Substitutions in an antibody Fv against a flavobacterial hotdog domain protein

A helical glutamate, met by serine, histidine and arginine from the antibody's heavy chain, marked the binding site on the target, an acyl-ACP thioesterase N-terminal hotdog domain-containing protein from Flavobacteriia. Nothing was measured in a laboratory: all structures and effects were computed.

Target sequence: MFEKKIRVQQSDLDQLEHVNNVKYVDWVQDIALEHWNKKAPLEMQEKWVWVMTKHCIEYRKASFLGNTISVKTYLESSNGAMATRIVEFYNESDNKASVTSTTSWCLLDASTFKPKRIPEDVSAVFIE

Starting Fv: VH: EVQLQQSGAELVKAGASVKLSCPASGLDLTDYSVHWVKQRPEQGLEWIGRIFFDTGKTKFDPKFQGKATITADTSSNTAYLQLSSLTSEDTAVYYCARTSAGAFAYWGQGTTLTVSS VL: DIQMTQSSSSFSVSLGDRVTITCKATEDIKSHLAWYQQKPGSAPRLLISGASKLQTGVPSRFSGSGSGKDYTLSITSLQTEDVATYYCQQVYGLLPTFGGGTKLEIK

Co-folded model of the target and the binder:
Amino acid sequence: MFEKKIRVQQSDLDQLEHVNNVKYVDWVQDIALEHWNKKAPLEMQEKWVWVMTKHCIEYRKASFLGNTISVKTYLESSNGAMATRIVEFYNESDNKASVTSTTSWCLLDASTFKPKRIPEDVSAVFIE
Amino acid sequence: EVQLQQSGAELVKAGASVKLSCPASGLDLTDYSVHWVKQRPEQGLEWIGRIFFDTGKTKFDPKFQGKATITADTSSNTAYLQLSSLTSEDTAVYYCARTSAGAFAYWGQGTTLTVSS
Amino acid sequence: DIQMTQSSSSFSVSLGDRVTITCKATEDIKSHLAWYQQKPGSAPRLLISGASKLQTGVPSRFSGSGSGKDYTLSITSLQTEDVATYYCQQVYGLLPTFGGGTKLEIK
């Protein structure tokens, strides 16, 4: 489990004064990268790169200017070269996620850009 | 049992070169890095460098650049450390190690190198 | 380069003691810290990875803690076989550097 908090800024809003749906897509990619960069040793970051291949996102409840959003993420599963990541957005003290995301990621060798089976070493990075 | 069986002790004259081997038995090196560590008599551990076993890409501590060369032979499942222009400062035990989650989980038994004048 | 400092080069200890060894990094290493035990004539043995993850086969009297720049290795109820030199190592940076080592000696 990896988490952070985001305070909604004016620049995050759409014309309806709700957090823009596209902004959540940015936040999903940001927290996934942040999780990898904070947990993986720099040697692993030189060896491996992740590319997203699929994004499914569900918008259940709007959030507004000045709201604090708790963002939580973890790897749900992995198989071969592929990992599935969950991202959940909780507005203020709500106990149900306002937005949920499921993403599929492929592990590539950073020098060849070929898919590689996720080593036990790499999957261990996400388990805390 | 899985292990890294390093080559035997070496006695080599100053100015020469030596190549130390680190064959793996029952241990997958393919998607991992192999590291080399120097330990002088009664001294601590010094990291020399590493190689990504499958691609051959290396990185070294700056003080070993020009001194050390690290190679891998995927067909024999072996990593190598070559040391050039040997001096008495190179007299040490040299360990190879394979990582697990960045930590050095598997160590060879070490190769003692003695450089004579 | 991230430098690792172990503040004590040696400790005089008695069997049954609780021993604490400290290690300080010059930068935040995000808990990418390993502890090794080395006995004379032998290769180092990995005890702890990720600052606190005890390795398989390592006795439960060993534990690790810390975050950021400051880390500790603890041994509760010291045994004869625990007399060794202990090294920390950061594995976060591109140059994985070792601490200078801490030798335990029996009084």

Numbering ran sequentially along each chain. Antibody residues are marked heavy or light, and all others belong to the target, including that glutamate, E43. Each round was compared with the baseline, the best design up to that point.

Round 1. Heavy F to Y at position 52 (CDR-H2), with light K to S at position 30 (CDR-L1), sharply decreased predicted affinity. Heavy F52 had packed against E43 and K47, while light K30 only grazed K38. The variant could not be docked reliably and was discarded. The added hydroxyl may have fitted poorly between those side chains, but neither substitution was tested alone.

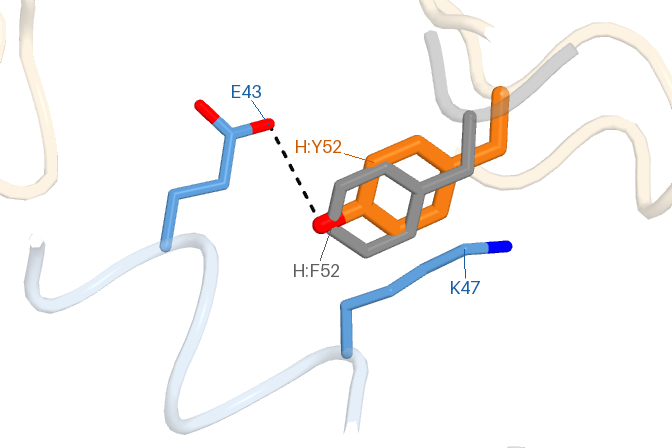
Heavy F to Y at position 52 beside E43 and K47, with the old side chain gray, the new one orange and target residues blue. Each close-up shows one of several predicted models, with close polar atoms joined by dashes; the description keeps to bonds found in a majority of the models.

Round 2. Predicted affinity decreased with heavy D to E at position 31 and heavy S to T at position 33, both in CDR-H1. Heavy D31 had touched W48 and formed a salt bridge with K116, whereas the longer glutamate paired with R117 instead. Heavy T33 lost the serine's hydrogen bond to E43, perhaps because branching misdirected its hydroxyl. Either change could have been responsible, and neither was kept.

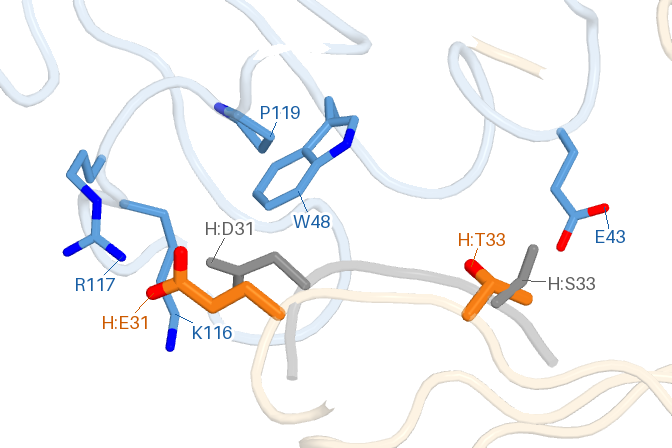
Heavy D to E at position 31 and S to T at position 33, with E43, W48, K116, R117 and P119.

Round 3. Heavy D to M at position 31, with heavy K to R at position 57 (CDR-H2), increased predicted affinity. Methionine gave up the K116 salt bridge but lay against W48 and P119, surfaces suited to a flexible, nonpolar side chain. Where lysine had merely brushed S111, arginine rested on it and hydrogen-bonded to the E46 backbone. Heavy D54 also lost its bridge to K116. Both substitutions entered the baseline, their separate contributions unknown.

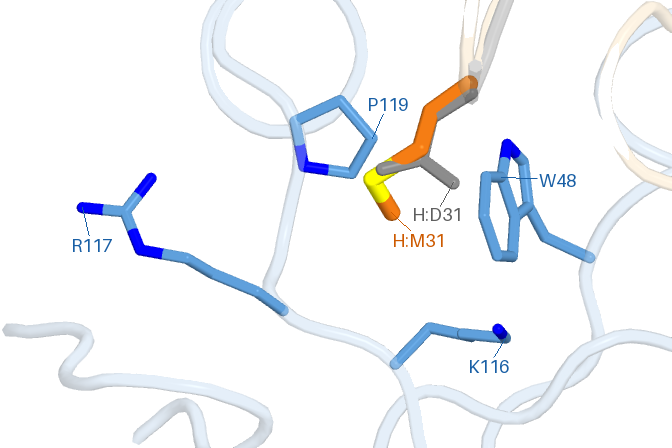
Heavy D to M at position 31, with W48, K116, R117 and P119.

Round 4. Heavy Y to P at position 32 (CDR-H1) and heavy R to A at position 57 together caused a large decrease in predicted affinity. No dependable complex emerged, and the baseline stood. Heavy Y32 had only skimmed D121 in that baseline, but proline could have distorted its loop, and alanine could not reproduce the arginine's contacts with E46 and S111.

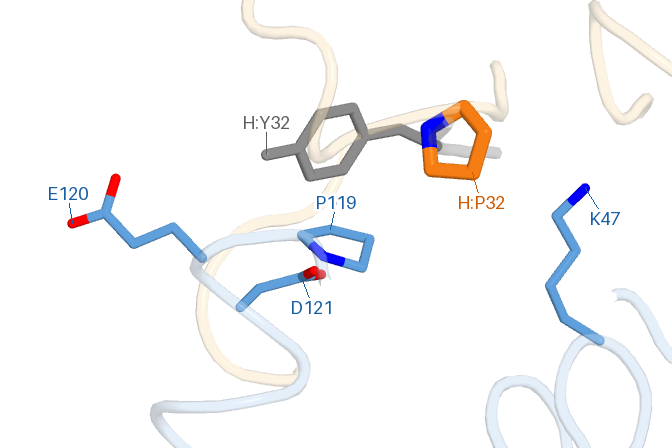
Heavy Y to P at position 32, overlaid on the baseline pose, with K47, P119, E120 and D121.

Round 5. Predicted affinity increased with heavy T to P at position 99 (CDR-H3) and light Y to R at position 92 (CDR-L3). Heavy position 99 stayed at the fringe of E43. Light R92 kept the tyrosine's backbone-to-backbone hydrogen bond with L42 and added bonds to the backbones of N37 and A40. Arginine's long reach and multiple donors suit exposed carbonyls, making it the likelier contributor. Both were carried forward.

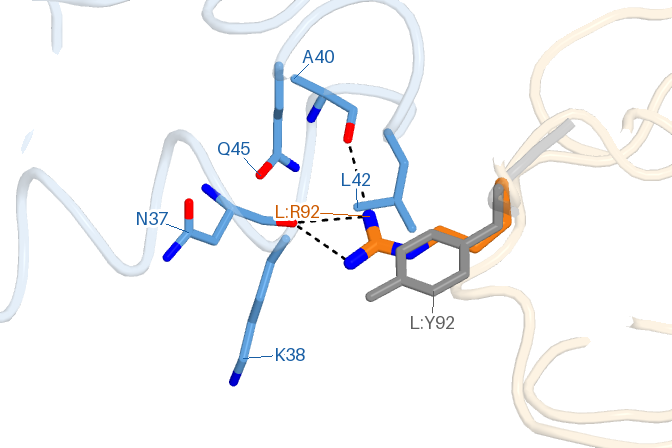
Light Y to R at position 92, with N37, K38, A40, L42 and Q45.

Round 6. Heavy F to L at position 52, on its own, decreased predicted affinity steeply and was rejected. The model no longer placed the Fv with confidence. Leucine is also nonpolar, so the phenylalanine's flat shape probably mattered for lying against the aliphatic parts of E43 and K47. With round 1, this suggested little tolerance even for similar residues.

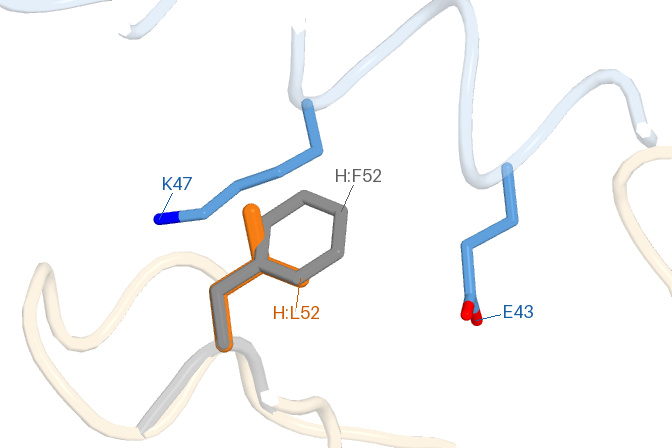
Heavy F to L at position 52, overlaid on the baseline pose, with E43 and K47.

Round 7. Heavy Y to A at position 32, paired with light K to Y at position 30, greatly decreased predicted affinity. Heavy Y32 had rested against D121, while light K30 made no consistent contact. The variant's placement was uncertain, and it was dropped. Losing the ring was a plausible cause, although both positions had only been changed alongside other substitutions.

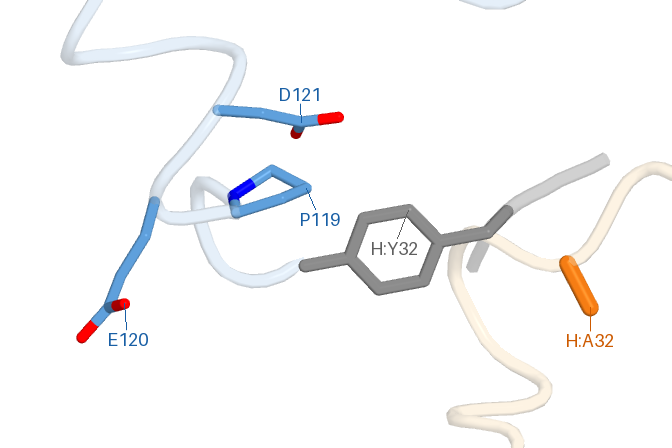
Heavy Y to A at position 32, with P119, E120 and D121.

Round 8. A large decrease in predicted affinity followed heavy T to I at position 55 (CDR-H2) and heavy P to Y at position 99. Heavy T55 had lightly touched K47, D109 and S111, and heavy P99 had grazed E43. Such faint contacts did not explain why no reliable complex formed, though either larger residue might have crowded its surroundings. The baseline was retained.

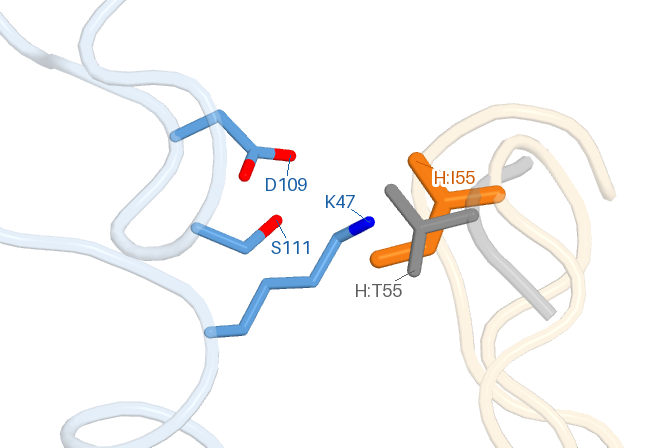
Heavy T to I at position 55, with K47, D109 and S111.

Round 9. Heavy P to T at position 99, a reversion, left predicted affinity essentially unchanged. Both residues made only glancing contact with E43. Elsewhere, heavy R57 gained a hydrogen bond to S111 and light H32 lost one to the K38 backbone. Proline stayed in the baseline, but the result pointed to light R92 as the source of the gain in round 5.

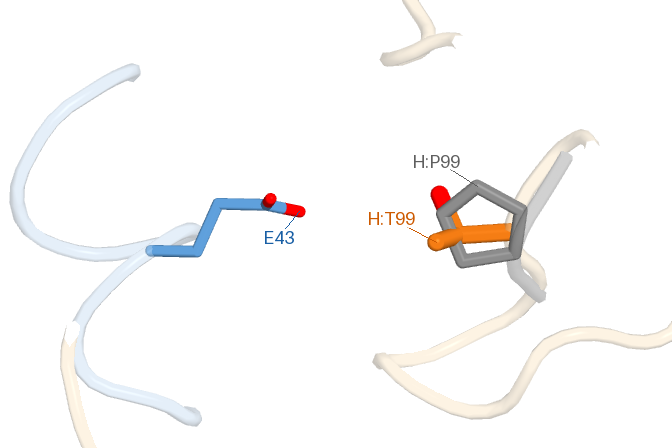
Heavy P to T at position 99, beside E43.

Round 10. Heavy S to L at position 100 (CDR-H3) increased predicted affinity. Serine had scarcely reached D121, whereas leucine packed against E120, presumably along its methylene groups. Heavy Y32 gained a hydrogen bond to the E120 backbone, and heavy R50 settled against E43. Light H32 lost its bond to the K39 backbone and light L94 its contact with E46, so the net gain may have reflected closer heavy-chain seating. Leucine joined the baseline.

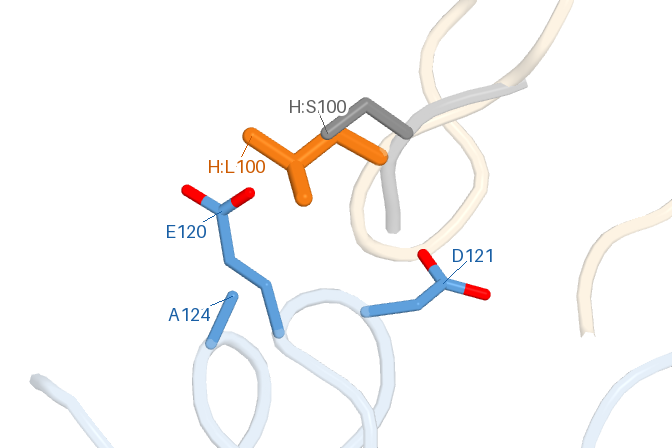
Heavy S to L at position 100, with E120, D121 and A124.

Round 11. Heavy R to K at position 57 and light R to Y at position 92, both reversions, decreased predicted affinity. Lysine lost the E46 backbone bond and only brushed S111, suggesting that positive charge alone could not replace arginine. Tyrosine kept the L42 contacts but not the bonds to N37 and A40, and heavy R50 no longer packed against E43. The loss could not be apportioned, and both arginines remained.

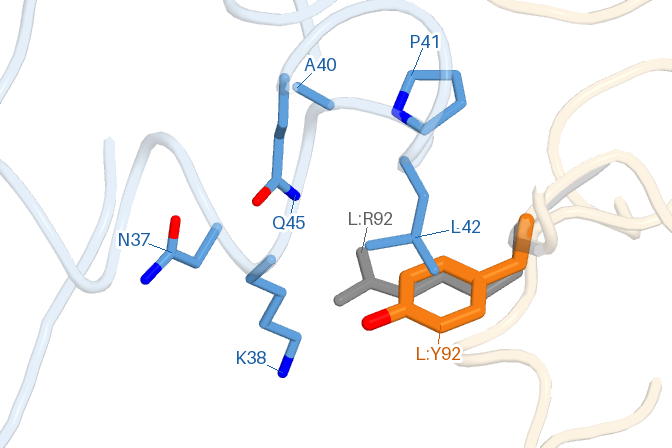
Light R to Y at position 92, with N37, K38, A40, P41, L42 and Q45.

Round 12. Predicted affinity held about steady with heavy L to H at position 100. Histidine lay against D121 as well as E120. However, heavy Y32 lost its P119 contact and E120 backbone bond, and heavy R50 its packing against E43. Since leucine and histidine fared alike, enough bulk to reach E120 seemed more important than hydrophobicity. Leucine was kept.

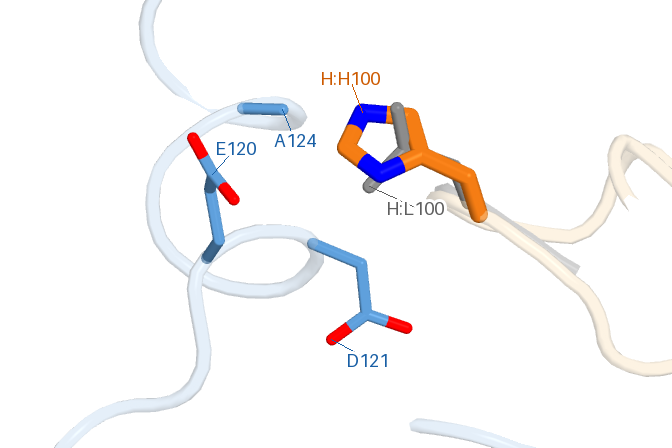
Heavy L to H at position 100, with E120, D121 and A124.

Round 13. Heavy D to E at position 54 (CDR-H2) decreased predicted affinity. Aspartate had formed a salt bridge with K47, despite the like charge of D109 nearby. Glutamate paired with K116 instead, while heavy R57 lost its E46 backbone bond and heavy Y32 its P119 contact. The extra methylene apparently unsettled neighboring interactions, so aspartate stayed.

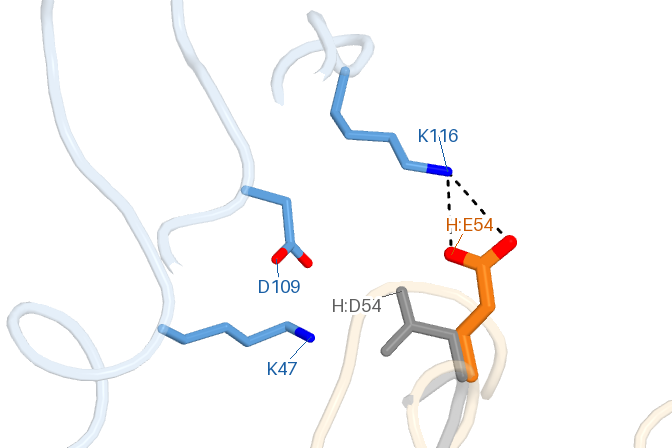
Heavy D to E at position 54, with K47, D109 and K116.

Round 14. Heavy R to Y at position 57, with heavy P to Y at position 99, decreased predicted affinity drastically. The arginine's E46 and S111 contacts were at stake, whereas proline had only skimmed E43 and D121. No trustworthy complex resulted, and the pair was discarded. Tyrosine at heavy 99 also featured in round 8, suggesting limited room there, though it was never tested alone.

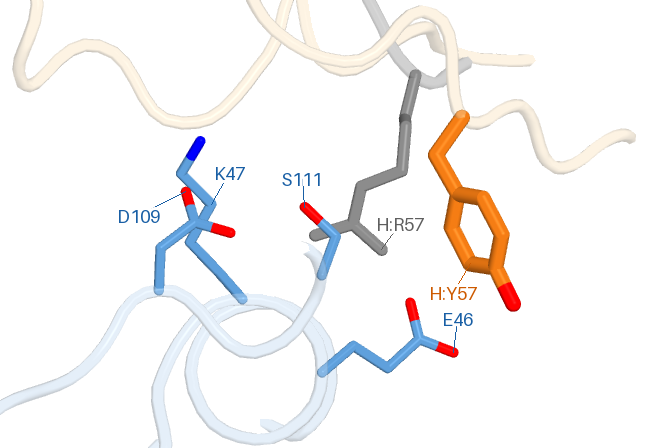
Heavy R to Y at position 57, with E46, K47, D109 and S111.

The best design was that of round 10, carrying heavy M31, R57, P99 and L100 and light R92. Its predicted affinity was far above that of the starting Fv, although its interface was modelled with only moderate confidence.

Final Fv: VH: EVQLQQSGAELVKAGASVKLSCPASGLDLTMYSVHWVKQRPEQGLEWIGRIFFDTGRTKFDPKFQGKATITADTSSNTAYLQLSSLTSEDTAVYYCARPLAGAFAYWGQGTTLTVSS VL: DIQMTQSSSSFSVSLGDRVTITCKATEDIKSHLAWYQQKPGSAPRLLISGASKLQTGVPSRFSGSGSGKDYTLSITSLQTEDVATYYCQQVRGLLPTFGGGTKLEIK

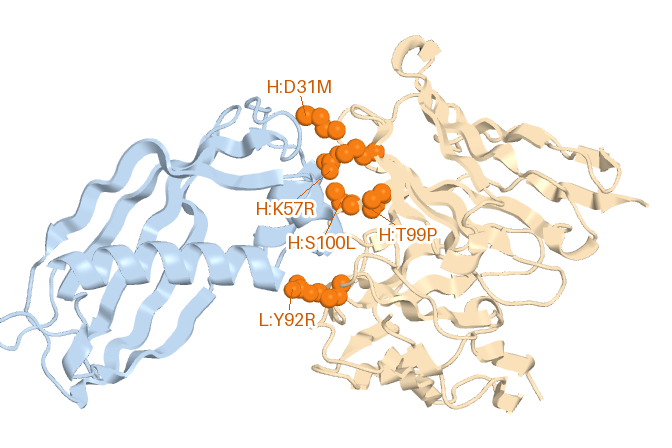
The final complex, with the target pale blue, the Fv pale orange and side chains that differ from the start as orange spheres.

The predictions favored surrounding E43 with hydrogen-bond donors and positive charge, supplied by heavy S33, H35 and R50, the last also pairing with E46. Beside these, they favored phenylalanine at heavy 52 against E43 and K47, and a short acid at heavy 54 for K47. The better designs bound target backbone through arginines at heavy 57 and light 92, and covered L42 with light R92 and L94. They also placed nonpolar heavy M31 against W48 and P119, aromatic heavy Y32 along P119 to D121, and leucine or histidine at heavy 100 against E120. The clearest changes to avoid were leucine at heavy 52 and glutamate at heavy 54. On the weaker evidence of paired substitutions, the predictions also disfavored removing heavy Y32 or either introduced arginine, threonine at heavy 33, and tyrosine at heavy 52 or 99.